Designing an antibody Fv against a Bacillota GHMP kinase N-terminal domain-containing protein

The site on this GHMP kinase N-terminal domain-containing protein mixes acidic side chains, hydrophobic residues and exposed loop backbone. A binder has to cover the greasy parts while giving the polar groups partners to replace water. All structures and binding effects described here are computed predictions, and none has been measured.

Target sequence: MYRVKVPATSANMGPGFDCMGVALDIYNTVAAEEIPEGLVIENHGRDAGLIGKDDSNLIYKAMKTVFEKVGYIPAGLKITSYNEIPVARGLGSSAASTAAGLILANAMTG

Starting Fv: VH: EVQLVESGGGLVKPGGSLKLSCAASGFTFKKSPMSWVRQTPEKRLEWVAMIWHDGSLIYYPDSVKGRFTISRDNAKNTLYLQMSSLRSEDTAMYYCARHRWREGFDYWGQGTLVTVSS VL: DIQMTQSPASQSASLGESVTITCLASQTIRDRLAWYQQKPGKSPQLLIYAADKLADGVPSRFSGSGSGTKFSFKISSLQAEDFVSYYCQQSRLAPLTFGGGTKLEIK

In silico complex, binder last:
């Protein structure tokens, strides 16, 4: 099992710092593990009902990008998230999901 | 009981095309990665294609990339291999195989013979 | 690509003896190695998975060991039905690759 904790972010720190983002003290925690078959996505916490449990899931999509690049063949995959970051509030929920997926898949493949 | 039954093999001339099928039963086909593996007349085993349970990950070795296409129909529990631009070195027994994590290929069909010859 | 070098290509032995077959991977495959038995005219059958784990129904005289790049497969107390062909296979990364095989012959 691999687990990662990713912060919310907010870009724009004022004039002269437009290329910088700030990590906030709000997190999503995501775990992934290989399972014998299938795809299992469990979402918990903030806005869990708004997050897809199918192949459109951003964590899953990001993980597949890594798998394709290295030639890794998972049997089945279980993804569990515990979310504090509100969806669609400009706090980087999509970016956090993408980062978590990339980090987790990179750890699984070595 | 798990069963994998290949069909569609035969004799074909170089440059020809052939489509193989594998009928699966006795397990939840739509949850399992599947592969085609071939065995040459020299008894060498070569993996030739893999497709993930939902079709979203597909891999080929360079020897067949661009010439072979793996696909699956999860509603019909069937795996396919479309072969084109066939060469004499593609002559082999073609097996359908189920891939399971840490268990390798735990079930294989009986194979279907493909012969590419003038 | 990960090359699998299997040795020996053939081996003679007598009933009741032990034999060891070796596979070398060109780069680490962790424990993602399987061993298959193939009887003449039949498809391969899985014997060992994850380098050292017996598949269901496989007799305990079969064993596997190793990790990383060097793997061994051993048959203790050879039985008549064991004189067939054996293959290793790595499943860490595509393209998935097999060793060249070992034919075990009765002496």
């Amino acid at each position: 099992m691999y687990r990662v904790k990713v912060p919310a972010t907010s870009a724009n720190m004022g004039p002269g710092f437009d290329c910088m983002g700030v990590a906030l003290d709000i997190y999503n925690t995501v775990a992934a593990e290989e399972i014998p078959e299938g795809l299992v996505i469990e979402n918990h916490g903030r806005d869990a009902g708004l997050i897809g449990k199918d192949d459109s899931n951003l964590i899953y999509k990001a993980m597949k990008t890594v798998f394709e690049k290295v030639g890794y063949i998972p049997a089945g995959l279980k993804i569990t998230s515990y979310n504090e970051i509100p969806v669609a509030r400009g706090l980087g929920s999509s970016a956090a999901s993408t980062a978590a997926g990339l980090i987790l898949a990179n750890a699984m493949t070595g | 009981e798990v069963q994998l039954v290949e069909s569609g093999g035969g004799l074909v001339k170089p440059g020809g095309s052939l489509k193989l099928s594998c009928a699966a039963s006795g397990f939840t086909f739509k949850k399992s990665p599947m592969s085609w593996v071939r065995q040459t007349p020299e008894k060498r085993l070569e993996w030739v294609a893999m497709i993930w349970h939902d079709g979203s990950l597909i891999y080929y070795p360079d020897s067949v990339k661009g010439r072979f296409t793996i696909s699956r129909d999860n509603a019909k529990n069937t795996l396919y291999l479309q072969m084109s631009s066939l060469r004499s070195e593609d002559t082999a027994m073609y097996y359908c195989a189920r891939h399971r994590w840490r268990e390798g290929f735990d079930y294989w069909g009986q194979g279907t013979l493909v012969t590419v010859s003038s | 690509d990960i090359q699998m070098t299997q040795s020996p290509a053939s081996q003679s032995a007598s009933l009741g003896e032990s034999v060891t077959i070796t596979c070398l991977a060109s780069q680490t495959i962790r424990d993602r190695l399987a061993w298959y038995q193939q009887k003449p005219g039949k498809s391969p059958q899985l014997l060992i998975y994850a380098a050292d784990k017996l598949a269901d129904g496989v007799p305990s005289r079969f064993s596997g060991s190793g990790s990383g790049t060097k793997f061994s497969f051993k048959i203790s107390s050879l039985q008549a039905e064991d004189f067939v062909s054996y293959y290793c296979q790595q499943s860490r990364l595509a393209p998935l690759t097999f060793g060249g095989g070992t034919k075990l012959e009765i002496k």

Binder residues are marked VH or VL, and unmarked residues belong to the target. Numbering is sequential along each chain. Each candidate is made from the best design so far, the incumbent, and compared with it.

The first candidate carries VH T28→E, P33→A, H99→Y and W101→H. VH T28 has no steady contact, VH P33 rests on A75, VH H99 touches I73, and VH W101 hydrogen-bonds to E34 and covers I35 and A75. The modelled interface improves, and all four edits are kept. VH Y99 spans I73 and A75, while VH H101 retains the E34 bond. The larger ring at VH 99 may help, perhaps offsetting the repulsion between VH E28 and E37.

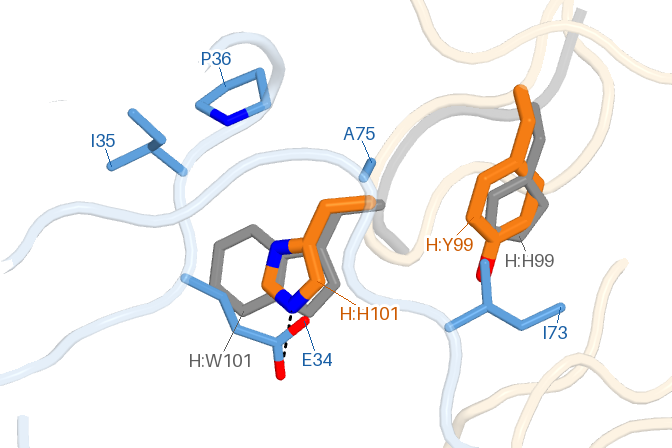
VH W101→H and H99→Y beside E34, I73 and A75, with old side chains gray, new ones orange and target residues blue. Only one of the repeated predictions is pictured each time, with dashes for its possible hydrogen bonds; the text follows the consensus of the predictions, so the two can differ.

Next come VH H53→F, G55→S, Y99→H and H101→Y. VH H53 lies against G38 and L39, VH G55 is free of the target, VH Y99 covers I73 and A75, and VH H101 bonds to E34. This candidate comes out behind in the prediction. VH F53 keeps the same neighbors and VH Y101 reaches I35 and P36, but VH H99 loses touch with the target, a plausible cause.

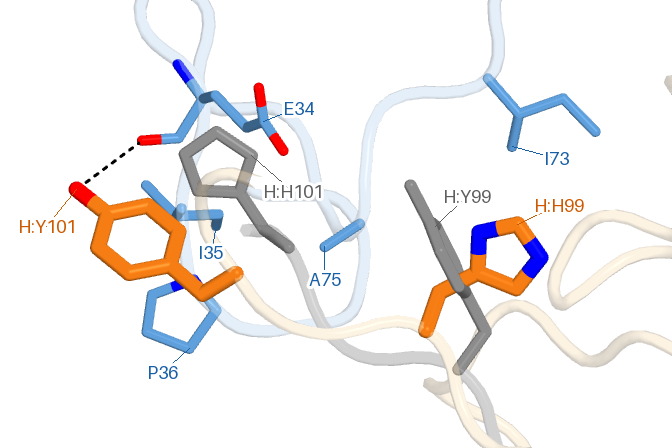
VH H101→Y and Y99→H with E34, I35, P36, I73 and A75.

VH H53→F returns with VH R102→P and VL L93→R and L96→F. VH R102 has no steady partner, VL L93 sits on Y72, and VL L96 on I73. The result is expected to be a stronger binder and becomes the incumbent. VL R93 hydrogen-bonds to the T109 backbone, and VL F96 stays on I73, now joined by VH W52 and L57. Fuller burial of that isoleucine may contribute, though no edit is isolated.

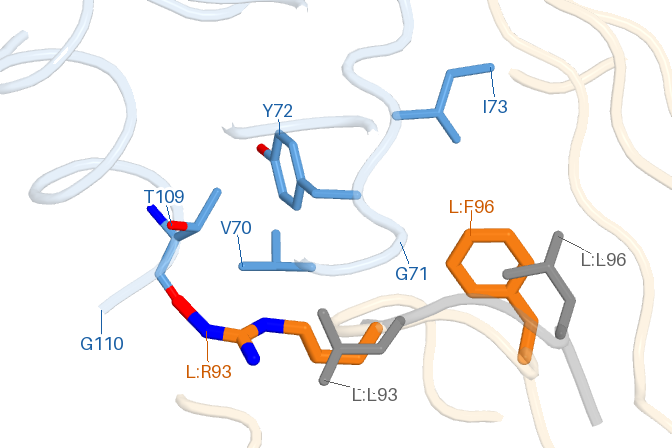
VL L93→R and L96→F near Y72, I73 and T109.

Another candidate combines VH S32→N and Y59→H with VL R92→L and A94→T. VH S32 grazes E37, and VH Y59 lies along E68 and G71 to I73, bonding to the F67 and Y72 backbone. VL R92 bonds to the backbone of M108 and T109, and VL A94 to that of G71. The prediction is level, so the incumbent stays. VH H59 and VL L92 give up their predecessors' hydrogen bonds, while VH N32 gains one to E37, possibly compensating.

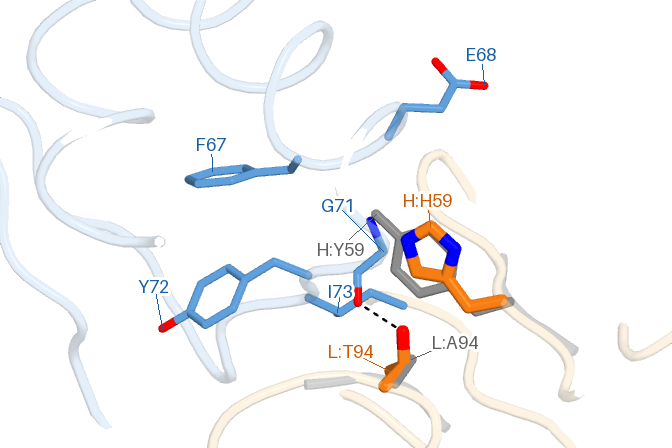
VH Y59→H and VL A94→T beside F67, E68 and G71 to I73.

The edits VH E28→T, H101→Y and E103→K and VL R93→L follow. VH E28 is near the like-charged E37, VH H101 touches E34 and I35, VH E103 has no steady contact, and VL R93 bonds to T109. The modelled interface holds steady. The charge conflict disappears and VH Y101 makes a backbone bond with P36, while VL L93 trades T109 for Y72. Gains and losses may cancel.

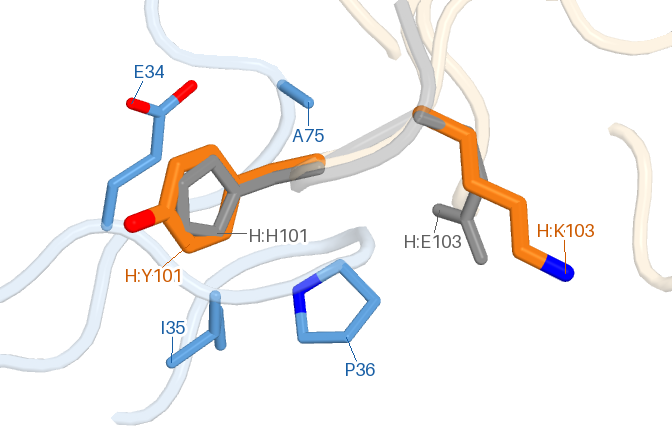
VH H101→Y and E103→K with E34, I35, P36 and A75.

VH E28→T and H101→Y appear again, now with VH R100→P and VL A94→S. VH R100 rests on P36 and forms a salt bridge with E37, and VL A94 pairs with the G71 backbone. The modelled interface deteriorates. VL S94 keeps its bond, but VH P100 only brushes the target, and VH E103 ends up near the like-charged E34. Lost coverage of the P36 loop is a likely contributor.

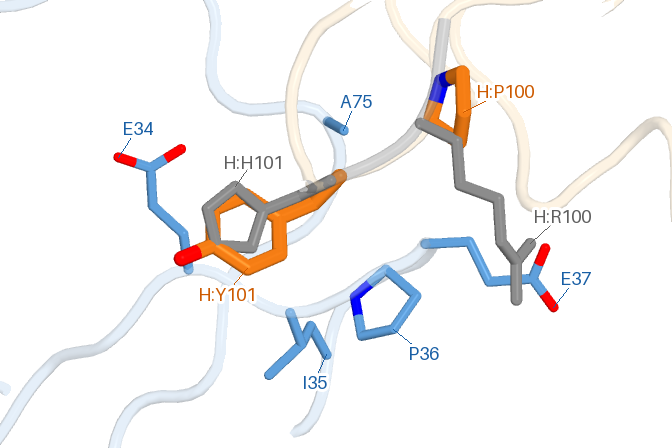
VH H101→Y and R100→P beside E34 to E37 and A75.

VH S56→N, L57→Y and Y59→W are tried with VL R92→T. VH S56 skims Y60, K64 and E68, VH L57 covers F67, E68 and I73, and VH Y59 and VL R92 hold their backbone bonds. Predicted binding is about the same. VH N56 bonds to D55 and K64, and VH Y57 takes over the Y72 backbone bond that VH W59 lacks. These additions may balance the bonds lost, including those of VL R92.

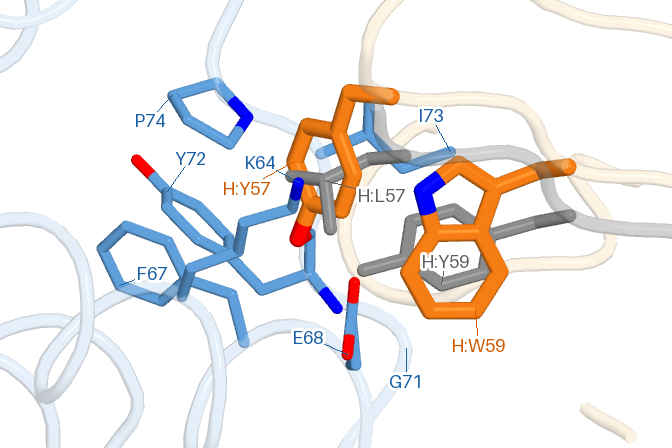
VH Y59→W and L57→Y near K64, F67, E68 and G71 to P74.

VH S56→R and VL F96→A replace the lightly engaged serine and a ring resting on I73. This candidate is expected to be a weaker binder. VH R56 forms a salt bridge with D55, but VL A96 falls short of I73, VH W52 slips off K64 and I73, and VH D54 loses its bond to Y60. An exposed ion pair probably cannot repay those losses.

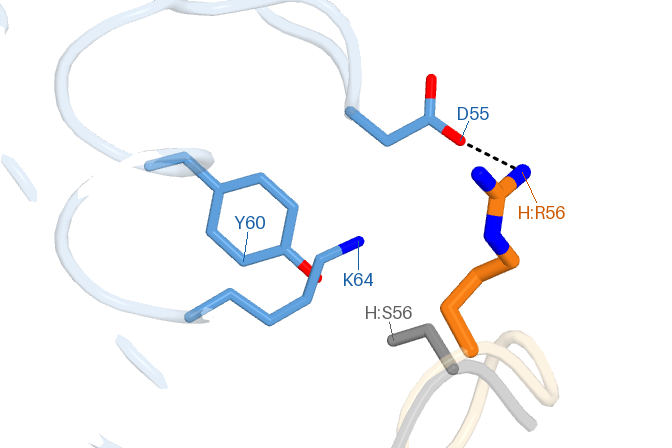
VH S56→R with D55, Y60 and K64.

The next edits are VH Y99→F and R100→Y and VL R93→L and F96→L. The old residues touch A75, the P36 and E37 pair, T109 and I73, respectively. The prediction shows no clear change. VH F99 covers I73 and A75, VH Y100 lies on P36 and E37, VL L93 meets Y72, and VL L96 still reaches I73. Preserved coverage seems able to make up for the missing salt bridge and T109 bond.

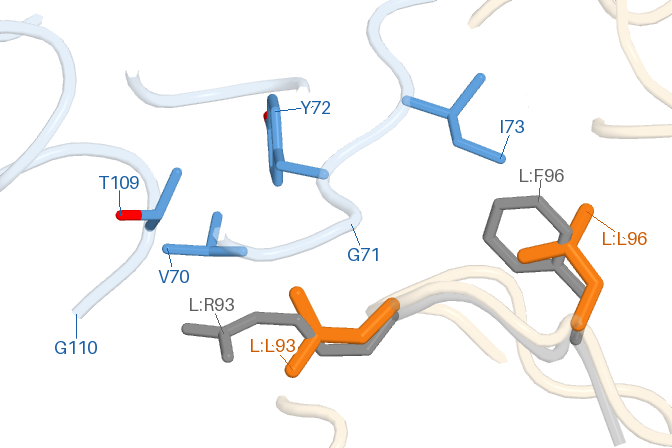
VL R93→L and F96→L near Y72, I73 and T109.

Another candidate carries VH A33→K, F53→M, S56→W and H101→L. VH A33 grazes A75, VH F53 covers G38 and L39, VH S56 skims the helix around K64, and VH H101 touches E34 and I35. The modelled interface deteriorates sharply, and the Fv shifts position. VH K33 presses on I73 and A75 and VH W56 on the helix, while VH K31 loses its backbone bond with G38 and VH L101 leaves E34. Added bulk probably pushes the loops out of register.

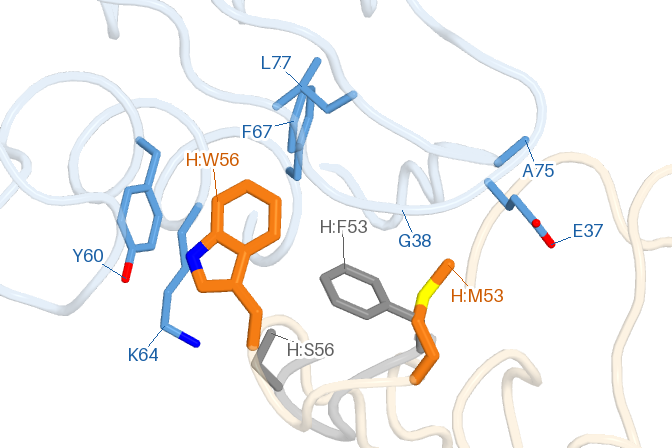
VH S56→W and F53→M with E37, G38, Y60, K64, F67 and L77.

VH F53→Y, S56→R and H101→G join VL R30→Y. The three VH residues start with the contacts just described, and VL R30 lies loosely by Y2, A107 and M108. In the prediction this candidate falls behind. VH Y53 preserves its contacts and VH R56 again pairs with D55, but VH G101 nearly lets go of the target and VL Y30 has no steady partner. Reduced coverage may be responsible, along with VH W52 again leaving K64 and I73.

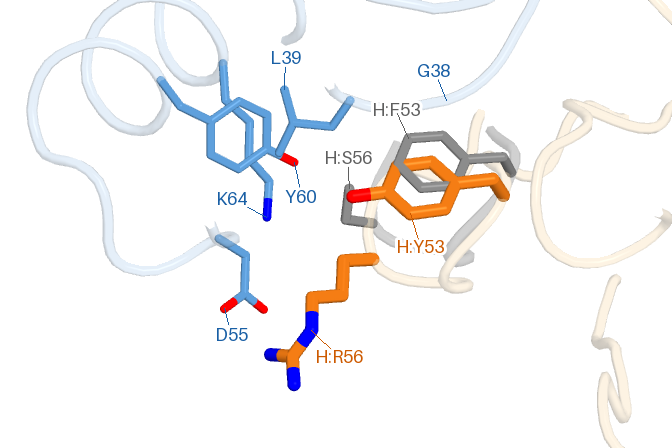
VH S56→R and F53→Y near G38, L39, D55, Y60 and K64.

Then come VH S32→A, L57→A and Y99→L with VL R93→T. The outgoing residues are the serine grazing E37, the leucine on F67, E68 and I73, the tyrosine on A75, and the arginine bonded to T109. A weaker binder is expected. VH L99 still touches A75, but VH A57 and VL T93 make only glancing contacts. Uncovering the hydrophobic F67 and I73 is a plausible cost.

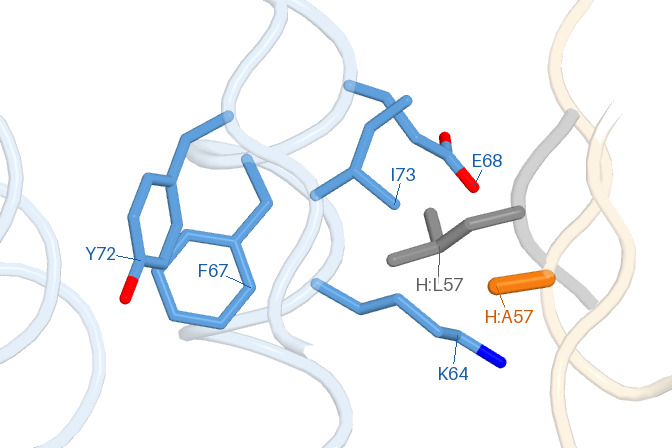
VH L57→A beside K64, F67, E68, Y72 and I73.

VH E103→T and VL R92→L replace a glutamate with no steady contact and an arginine bonded to the M108 and T109 backbone. The candidate comes out ahead in the prediction and is the new incumbent. VL L92 only skims Y72 and VH T103 stays clear, but VL R30 now bonds to the M108 backbone and VH H101 reaches P36. Removing an acid near an acidic surface may help, though the direct contacts do not explain the gain and VL R92→L appeared earlier in a level result.

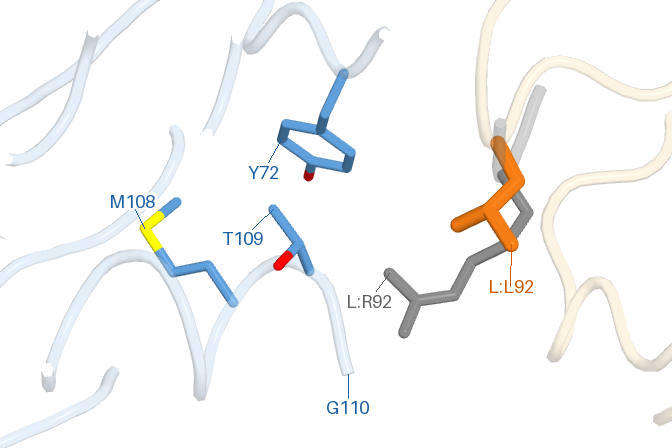
VL R92→L with Y72, M108, T109 and G110.

VH A33→I, I51→P, F53→Q and D54→K are made together. VH A33 and I51 are at the fringe of I73, VH F53 covers G38 and L39, and VH D54 bonds to Y60. This is expected to be a much weaker binder, and the model cannot place it reliably. With no contacts to read, a proline distorting the strand before VH W52 is only one possible explanation.

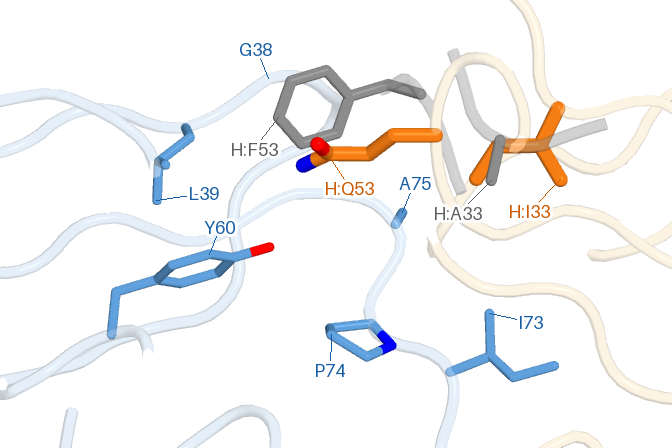
VH F53→Q and A33→I with G38, L39, Y60 and I73 to A75.

VH Y59→I, Y99→L and H101→M accompany VL R30→F. VH Y59 bonds to the F67 and Y72 backbone, VH Y99 covers I73 and A75, VH H101 lines E34 to P36, and VL R30 bonds to M108. The candidate lands far behind in the prediction. VH I59 keeps only G71 and I73, VH L99 and VL F96 leave I73, and the backbone bonds from all these edited sites are gone. The combined loss of packing and hydrogen bonds probably explains the drop.

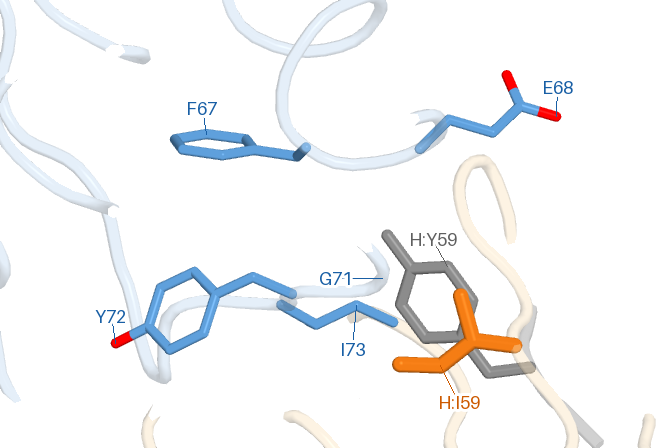
VH Y59→I beside F67, E68 and G71 to I73.

The best design overall carries VH T28→E, P33→A, H53→F, H99→Y, W101→H, R102→P and E103→T, with VL R92→L, L93→R and L96→F. It is expected to be a much stronger binder than the start, and its interface is modelled with confidence.

Final Fv: VH: EVQLVESGGGLVKPGGSLKLSCAASGFEFKKSAMSWVRQTPEKRLEWVAMIWFDGSLIYYPDSVKGRFTISRDNAKNTLYLQMSSLRSEDTAMYYCARYRHPTGFDYWGQGTLVTVSS VL: DIQMTQSPASQSASLGESVTITCLASQTIRDRLAWYQQKPGKSPQLLIYAADKLADGVPSRFSGSGSGTKFSFKISSLQAEDFVSYYCQQSLRAPFTFGGGTKLEIK

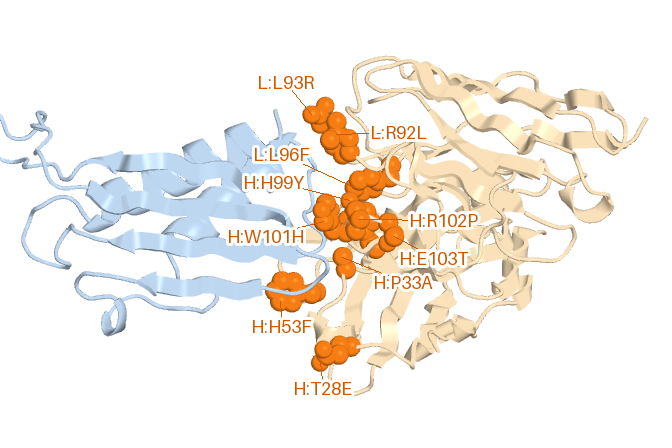
The final complex, with the target pale blue, the binder pale orange and side chains that differ from the start as orange spheres.

The predictions favor a hydrophobic enclosure around I73, built from VH M50, W52, Y59 and Y99 and VL F96. Tyrosine or phenylalanine suits VH 99, and leucine or phenylalanine suits VL 96. VH 57 appears to need a sizeable side chain against the helix, VH 59 an aromatic ring, and VH 53 a ring over G38 and L39.

Around this core, the favored design meets E34 and E37 with VL R32 and VH R100, and lays VH H101 along E34 to P36. VH D54 bonds to Y60, while VH K31 and VL R30, R93 and A94 bond to target backbone. Some polar contacts look exchangeable, including those of VH R100 and VL R93. Since edits always come in groups, the cautions are inferences: avoid bulk at VH 33, arginine or tryptophan at VH 56, alanine at VH 57 or VL 96, and proline at VH 51 or 100.